Engineer: The target is a bacterial DUF503 family protein, with this sequence: MVFSLGRIALYLREKPPSLKEKRRVVKSLKDRIRARFNVSISEVDNQDLRHRATLGIALVCSDRKQAQTISDRIVEFIREAKKVEIIEHDFIIENY

The starting binder is a nanobody of 112 residues: EVQLVESGGGLVQAGGSLRLSCVASGILEYRSKHAWYRQPPGNERDWVATIEGSRAVYADSVKGRFTVSRDNAKNTLYLQMNSLEPEDTATYYCWDSKRRIWGQGTLVTVSS

Computed backbone of the complex, before any changes:
């Protein structure tokens, strides 16, 4: 069994006018990721900042190549989103 | 142990330019993410720009005015800041994403 655990730090373009609006943007992104990928996803840091969000992502696969491929696809999916920019990302892929 | 040292800050008039440097005591890997952040007086540290390989991305407030670059032979990260505004007044920090380390910061003051 292989797992991937990722941290993705995001910058929200056009700084949302309130935390409520920021949370709407982040929820929309999380929902779109969950609709396309079989992953667990949450905002894990920067919850109190309007222009920042850090996402935690977890998934399980049968092999390392598949785990890496899915993780890369998630990153590219986020890069296509116009309302956010990836400041940094990091994934740990390990056997269990 | 790698350390980051920023320099090039100072007092400049609005419309002016500065170039900040961040010298690393170890190798800056081409494929790693390196970044500039800034902390305006009385505010939180805010993202400015990130470079990874040849790809650079910028916060909205600095697009078109600031340019991040890296000289791997010198283990140095640069921030070219043009058309400076009083709102750019801040302490500027460099960040190494892989090692998760900050520099000490360099103060930029933009007078009107």
């Amino acid at each position: 069994m292989v797992f991937s655990l990722g941290r993705i730090a995001l910058y929200l373009r056009e700084k949302p006018p309130s935390l409520k609006e920021k949370r709407r943007v982040v929820k929309s992104l999380k929902d779109r990721i969950r609709a396309r990928f079989n992953v667990s996803i949450s905002e894990v840091d920067n919850q109190d900042l309007r222009h920042r969000a850090t996402l935690g992502i977890a998934l399980v696969c049968s092999d390392r190549k598949q785990a890496q491929t899915i993780s890369d696809r998630i990153v590219e999916f986020i890069r296509e989103a116009k309302k956010v920019e990836i400041i940094e990302h990091d994934f740990i892929i390990e056997n269990y | 142990e790698v350390q980051l040292v920023e320099s090039g800050g100072g007092l400049v008039q609005a419309g002016g330019s500065l170039r900040l440097s961040c010298v690393a005591s170890g190798i800056l890997e081409y494929r790693s993410k390196h970044a500039w952040y800034r902390q305006p007086p009385g505010n939180e540290r805010d993202w400015v720009a990130t470079i990874e390989g040849s790809r650079a991305v910028y916060a909205d407030s600095v697009k078109g005015r600031f340019t991040v670059s890296r000289d791997n032979a010198k283990n140095t990260l640069y921030l070219q800041m043009n058309s400076l505004e009083p709102e750019d007044t801040a302490t500027y920090y460099c960040w190494d994403s892989k090692r998760r380390i900050w520099g000490q910061g360099t103060l930029v003051t933009v007078s009107s």

What is the site like?

Analyst: It is largely strand surface, including the target's Tyr11, Arg52 and the stretch from Glu85 to Asp90, where acidic side chains mix with isoleucines and a histidine. Loops add Arg13, Glu14, Lys15 and His51, and a helix adds Arg79. Numbering runs sequentially along each chain, with no antibody scheme. The complexes are modeled and the binding outcomes are predicted from them, so neither is a measurement.

Engineer: Would A59I, in CDR2, strengthen the binder's grip on the target?

Analyst: No, the predicted grip weakens, and the starting design stays. Isoleucine adds branched, nonpolar bulk, but neither version has a reliable placement on the target, so contacts cannot explain the loss.

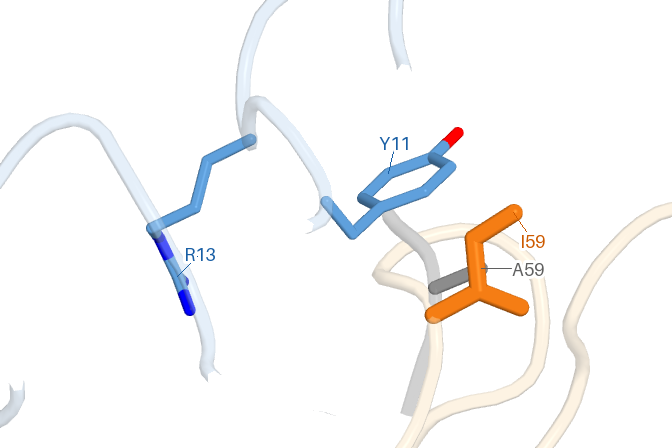
The A59I swap, with the old side chain in gray, the new one in orange, and target residues Tyr11 and Arg13 in blue. These views use one predicted model apiece and draw its polar contacts as dashes; the text counts only contacts that most of the models share.

Engineer: Is the binder improved by R55Y/A59W/S97K?

Analyst: It appears not; modeled binding worsens. This variant puts two aromatic side chains in CDR2 and a positive charge in CDR3. Its position on the target remains uncertain, and no single swap can be blamed.

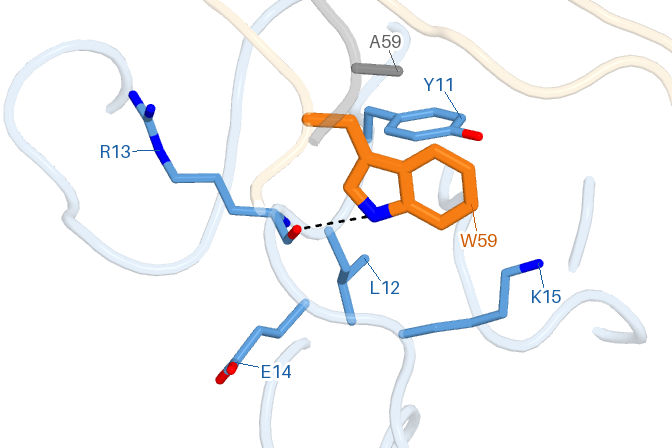
The A59W swap, with the target's Tyr11 through Lys15.

Engineer: Tell me whether the V57A variant gains or loses affinity.

Analyst: Neither; predicted affinity is about the same. Trimming this CDR2 side chain to a methyl group leaves the binder without a settled way to dock, and Val57 stays.

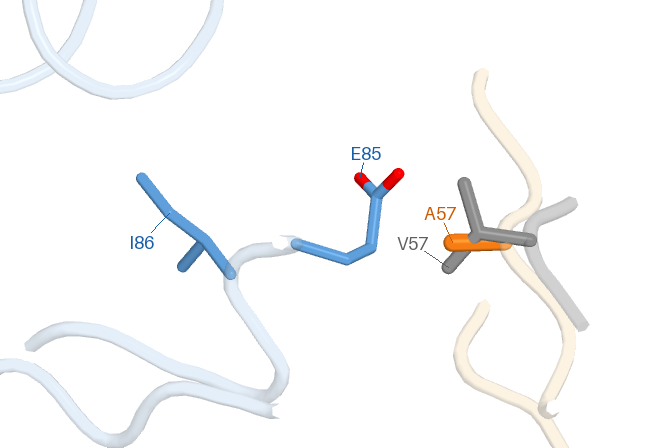
The V57A swap, with target residues Glu85 and Ile86.

Engineer: Would S97G, in CDR3, tighten the grip?

Analyst: No, it is predicted to loosen it. Glycine removes a hydroxyl and frees the backbone, which might matter, but there is no dependable complex to check that against.

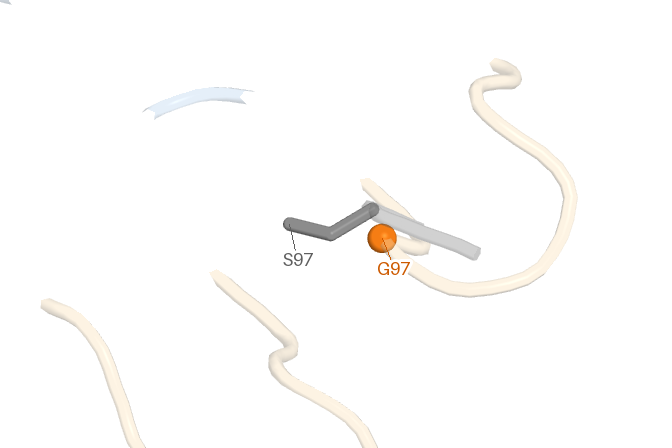
The S97G swap, with the old binder laid onto the new pose and no target residue near enough to draw.

Engineer: Does R100F improve the binder?

Analyst: Apparently not; computed binding is worse than for the starting design. A positive CDR3 side chain becomes a nonpolar ring, and the docking is still too uncertain to say why that hurts.

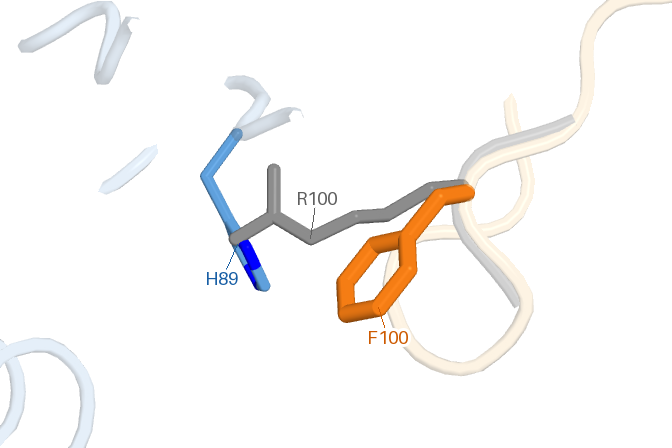
The R100F swap, with the old binder laid onto the new pose and the target's His89 shown.

Engineer: Does the K33S variant, changed in CDR1, gain or lose affinity?

Analyst: It gains a great deal of predicted affinity and becomes the best design so far. The binder now takes up a well-defined position, with its Ser33 just grazing the target's Glu88. So light a contact suggests that the benefit comes from removing lysine, whose long, charged side chain may have kept the surfaces from fitting together.

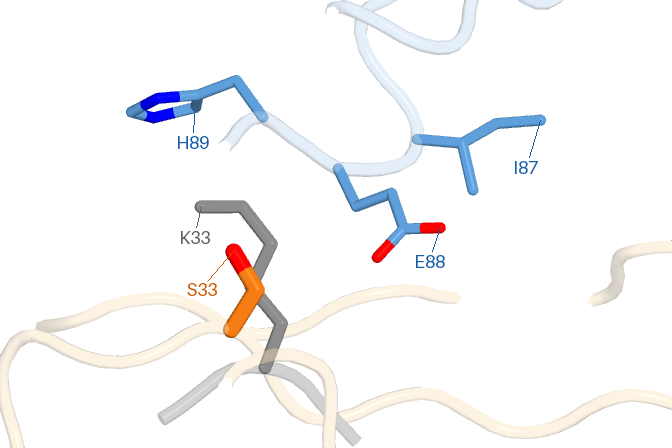
The K33S swap, with target residues Ile87, Glu88 and His89.

Engineer: With Ser33 carried forward, would T50I strengthen the grip?

Analyst: No, the modeled grip is far weaker. The binder's Thr50, in CDR2, hydrogen bonds to the backbone of the target's Ile87. Isoleucine is branched like threonine but is larger and has no hydroxyl, and with it the defined docking disappears. That polar link probably helps set the binder in place.

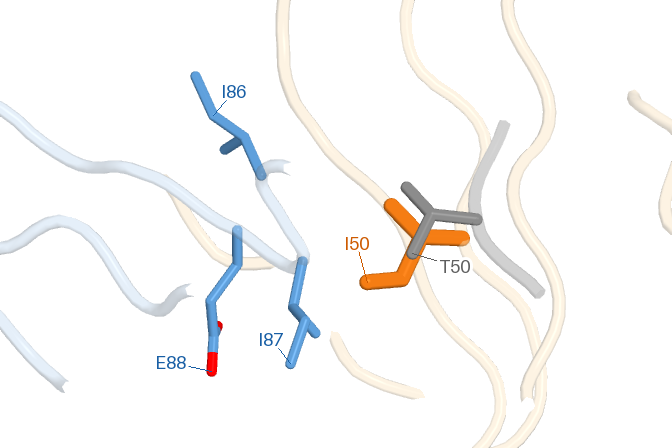
The T50I swap, with target residues Ile86, Ile87 and Glu88.

Engineer: Is the binder better with S97R?

Analyst: It appears not; predicted binding falls sharply. The binder's Ser97 rests against the target's Glu88 and hydrogen bonds to it. Arginine might seem a natural partner for glutamate, yet the variant has no reliable placement. I infer that this spot suits a short hydrogen bond donor and lacks room for a long one.

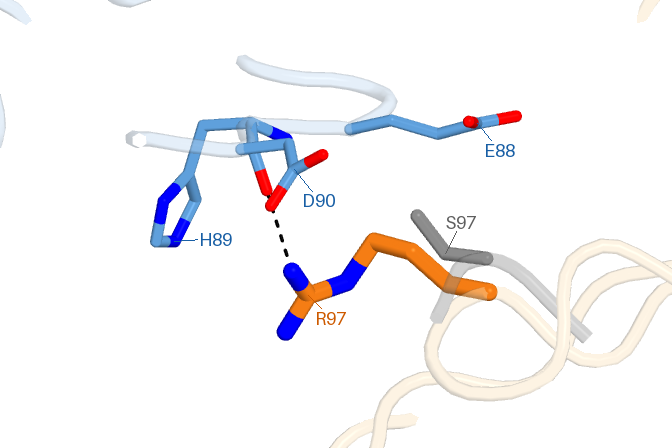
The S97R swap, with target residues Glu88, His89 and Asp90.

Engineer: Tell me whether Y58D, in CDR2, raises or lowers affinity.

Analyst: Neither; computed affinity holds about level, so Tyr58 stays. Both residues hydrogen bond to the target's Arg13 through their backbone, which may explain the tolerance. Elsewhere, the binder's Arg55 gains a hydrogen bond to the target's Ile86 backbone, and the binder's Lys63 no longer sits near the similarly charged Arg13, with no evident net benefit.

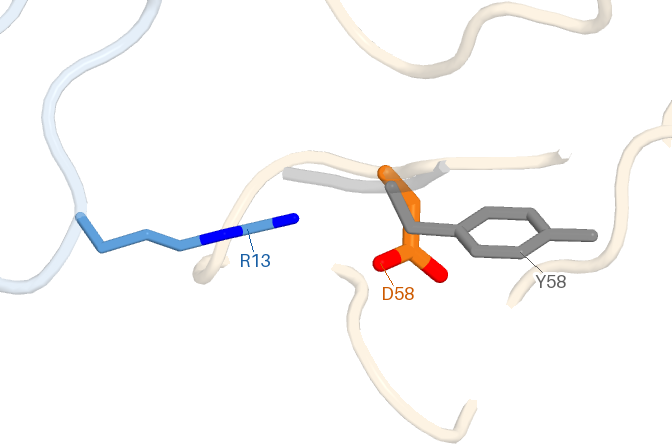
The Y58D swap, with the target's Arg13.

Engineer: Would V57T give a firmer hold?

Analyst: No, the expected hold is weaker. The binder's Val57 lies against the target's Glu85, and threonine does the same. A hydroxyl replacing a methyl could carry a cost if it sheds water without finding a partner, but the contacts themselves do not explain the loss.

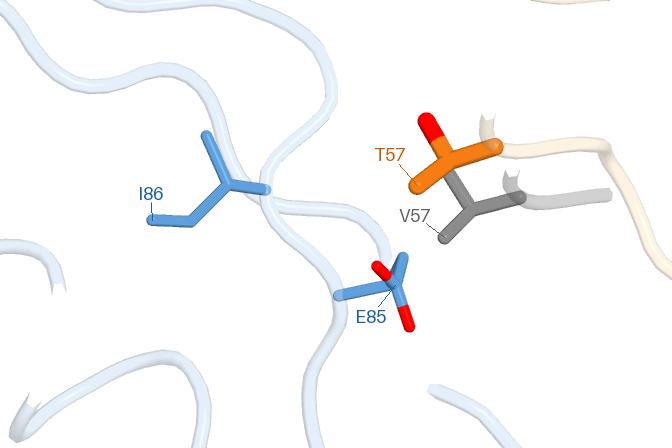
The V57T swap, with target residues Glu85 and Ile86.

Engineer: Is R55E/V57R/A59W an improvement?

Analyst: It appears not; modeled binding is far worse. Beforehand, the binder's Arg55 forms a salt bridge with the target's Glu85 and leans on the target's Arg79 despite their like charges. The binder's Val57 also meets Glu85, and its Ala59 meets the target's Tyr11. Afterward, no placement is trustworthy. Charge reversal or added bulk could be responsible, but their effects cannot be separated.

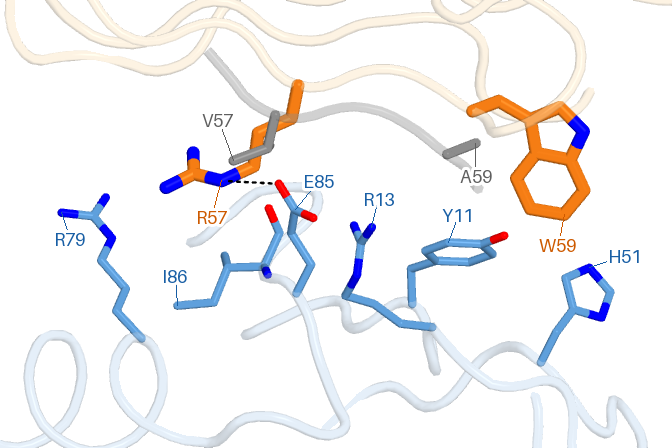
The V57R and A59W swaps, with target residues including Tyr11, Arg13, Arg79 and Glu85.

Engineer: Does the T50L variant gain affinity or lose it?

Analyst: It loses heavily in the prediction. Like isoleucine, leucine cannot replace the hydrogen bond from the binder's Thr50 to the target's Ile87 backbone, and the docking again becomes uncertain. Two differently shaped side chains faring alike points to the missing hydroxyl, the extra size, or both.

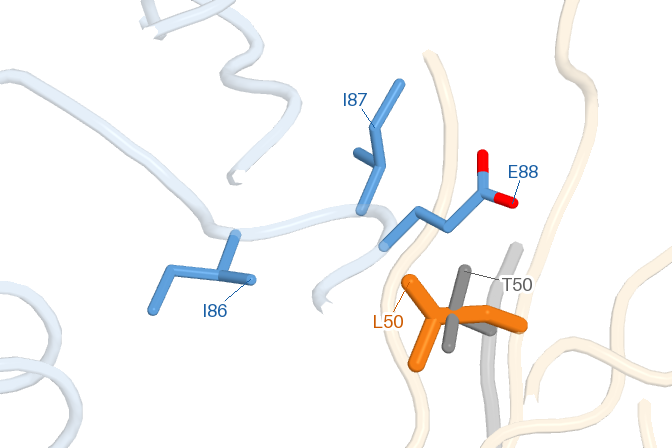
The T50L swap, with target residues Ile86, Ile87 and Glu88.

Engineer: Would R55K strengthen the grip?

Analyst: No, it weakens the predicted grip. Lysine keeps a positive charge near the target's Arg79, but loses both the packing against that residue and the salt bridge to the target's Glu85. It seems to retain the repulsion without the compensation offered by arginine's longer reach and flat end group.

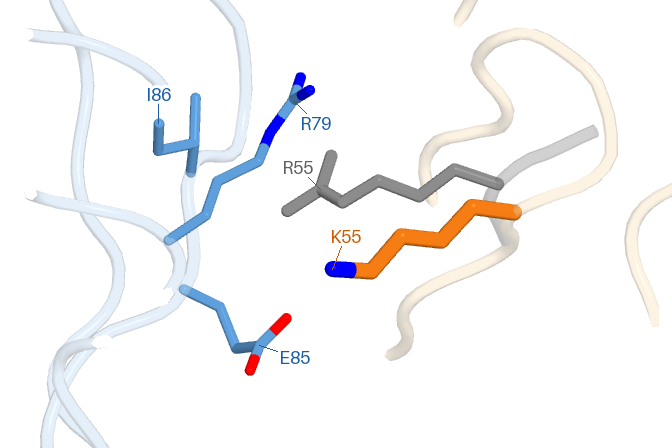
The R55K swap, with target residues Arg79, Glu85 and Ile86.

Engineer: Is the binder improved by A59N?

Analyst: Apparently not; computed binding worsens. Alanine sits against the target's Tyr11, whereas polar asparagine hardly reaches it. The binder's Tyr58 loses its backbone hydrogen bond to the target's Arg13, and the binder's Asp60 loses hydrogen bonds to the target's Tyr11 and Glu14. A new bond from the binder's Tyr37 to the target's Glu88 seems too little to compensate.

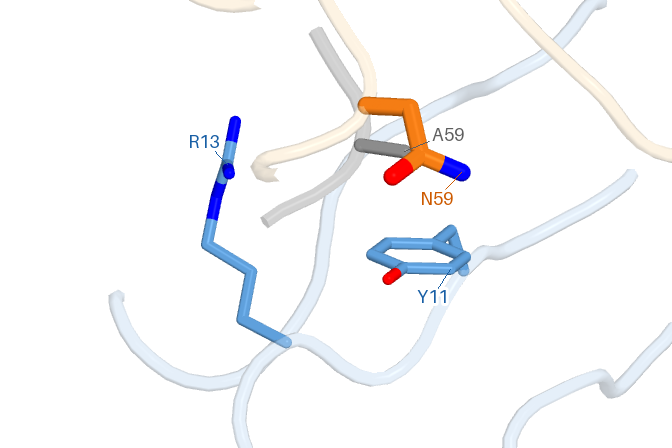
The A59N swap, with target residues Tyr11 and Arg13.

Engineer: Tell me which way affinity goes with A59Y.

Analyst: Predicted affinity drops. Tyrosine keeps contact with the target's Tyr11, while the binder gains a Tyr37 hydrogen bond to the target's Glu88 and an Asp46 salt bridge to the target's Arg52. However, the binder's Tyr58 loses its bond to the target's Arg13, and the binder's Asp60 loses its salt bridge to that arginine and its bond to the target's Glu14 backbone. The rigid ring may displace its neighbors.

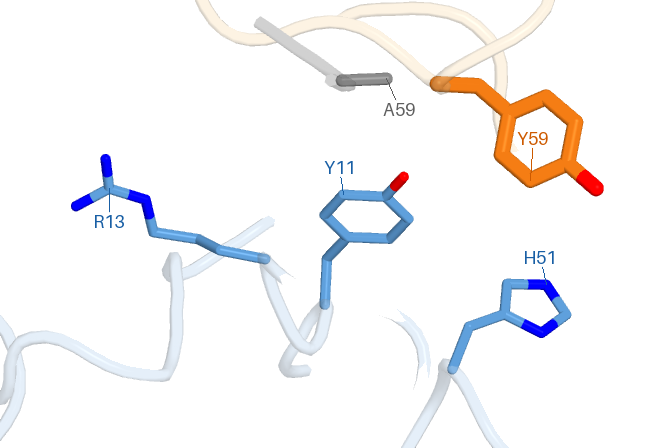
The A59Y swap, with target residues Tyr11, Arg13 and His51.

Engineer: Would A59M make the binder hold more tightly?

Analyst: Yes, modeled binding strengthens, making K33S/A59M the best design so far. Methionine lies against the target's Tyr11, and the binder's Asp46 gains the salt bridge to the target's Arg52. The tyrosine variant has that bridge too, but here the neighboring contacts survive. A flexible, unbranched, nonpolar side chain probably fits this space with less disturbance.

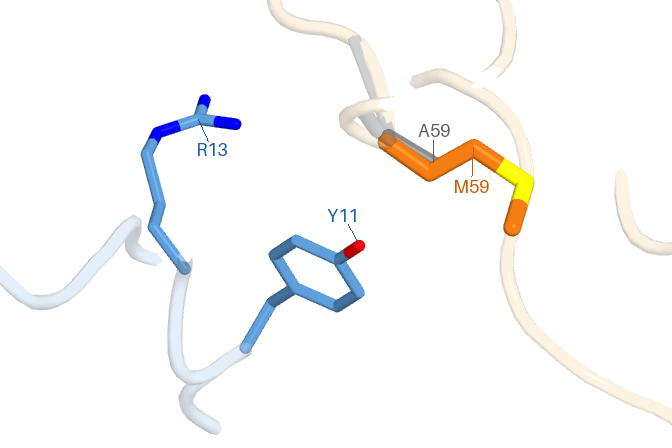
The A59M swap, with target residues Tyr11 and Arg13.

Engineer: Is that design improved by S33F/T50S/R100K?

Analyst: It appears so; predicted binding improves, and this becomes the best design so far. Where Ser33 only brushes the target's Ile87 and Glu88, Phe33 presses against both and against His89. Ser50 keeps the hydrogen bond to the Ile87 backbone and adds packing there. The binder's Arg100 sits near the target's positive Arg7, whereas Lys100 forms a salt bridge with the target's Asp90. The bridge from the binder's Arg55 to the target's Glu85 is lost. The swaps arrive together, so none earns the credit alone.

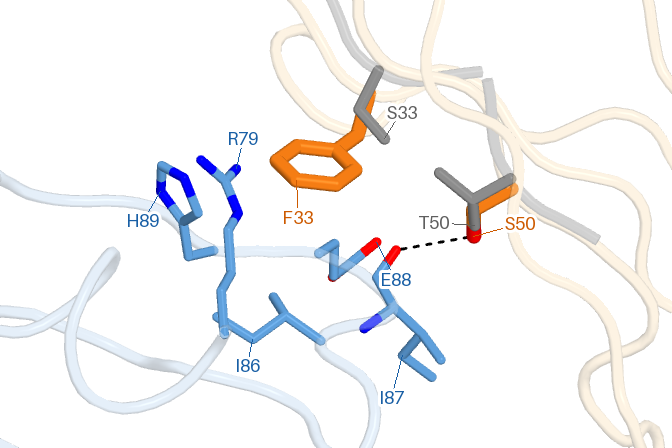
The S33F and T50S swaps, with target residues Arg79 and Ile86 through His89.

Engineer: From there, does S50G gain or lose affinity?

Analyst: It loses computed affinity, so Ser50 stays. Glycine gives up the hydrogen bond and packing with the target's Ile87 and makes no lasting contact, although the binder's Arg55 regains its bridge to the target's Glu85. Excess bulk cannot be the problem here, which strengthens the case for the hydroxyl.

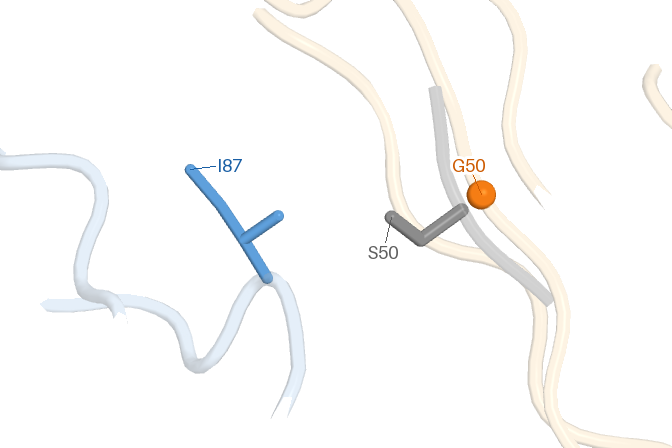
The S50G swap, with the target's Ile87.

Engineer: Would V57G strengthen the grip?

Analyst: No, predicted binding stays roughly where it is, and Val57 is kept. Valine rests on the target's Glu85 while glycine scarcely meets it, so that packing probably contributes little.

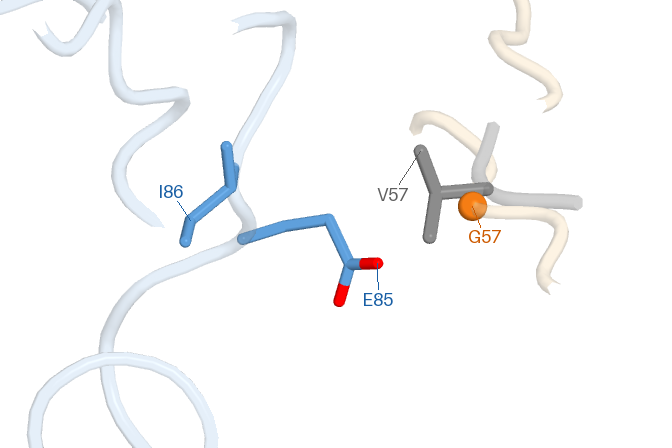
The V57G swap, with target residues Glu85 and Ile86.

Engineer: Which design is best overall?

Analyst: The one carrying K33F/T50S/A59M/R100K relative to the start. It is predicted to bind far better than the starting design, with a confidently modeled interface.

Its sequence is: EVQLVESGGGLVQAGGSLRLSCVASGILEYRSFHAWYRQPPGNERDWVASIEGSRAVYMDSVKGRFTVSRDNAKNTLYLQMNSLEPEDTATYYCWDSKRKIWGQGTLVTVSS

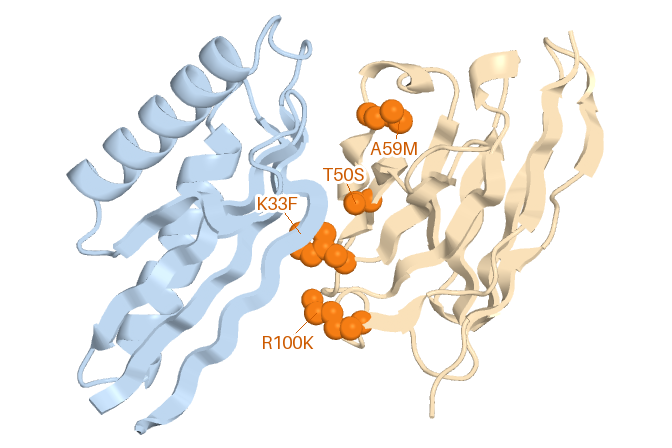
The whole final complex, with the target in pale blue, the binder in pale orange, and side chains that differ from the start as orange spheres.

Engineer: What does this target want from a binder?

Analyst: Along the target's Ile87 and Glu88, the predictions favor small hydroxyl-bearing residues: serine or threonine at binder position 50, and serine at 97. The binder's Trp95 also hydrogen bonds to Glu88. They favor an uncharged residue at 33, where serine helps by itself and phenylalanine belongs to a beneficial combination with Ser50 and Lys100, the partner of the target's Asp90.

Against the target's Tyr11, they favor flexible, nonpolar methionine at binder position 59, with the binder's Tyr58 and Asp60 still engaging the target's Arg13. The framework also supplies Trp47 against the target's Tyr11 and Ile87, and Asp46 against its His51 and Arg52. The target's Arg79 pairs with the binder's Glu52, and beside it arginine is preferred to lysine at binder position 55.

In the binder, the predictions argue against lysine at 33, larger nonpolar residues or glycine at 50, arginine at 97, and asparagine or tyrosine at 59. Position 57 tolerates a smaller side chain but not threonine. Overall, they favor added packing and charge pairing that leave the nearby hydrogen bonds intact.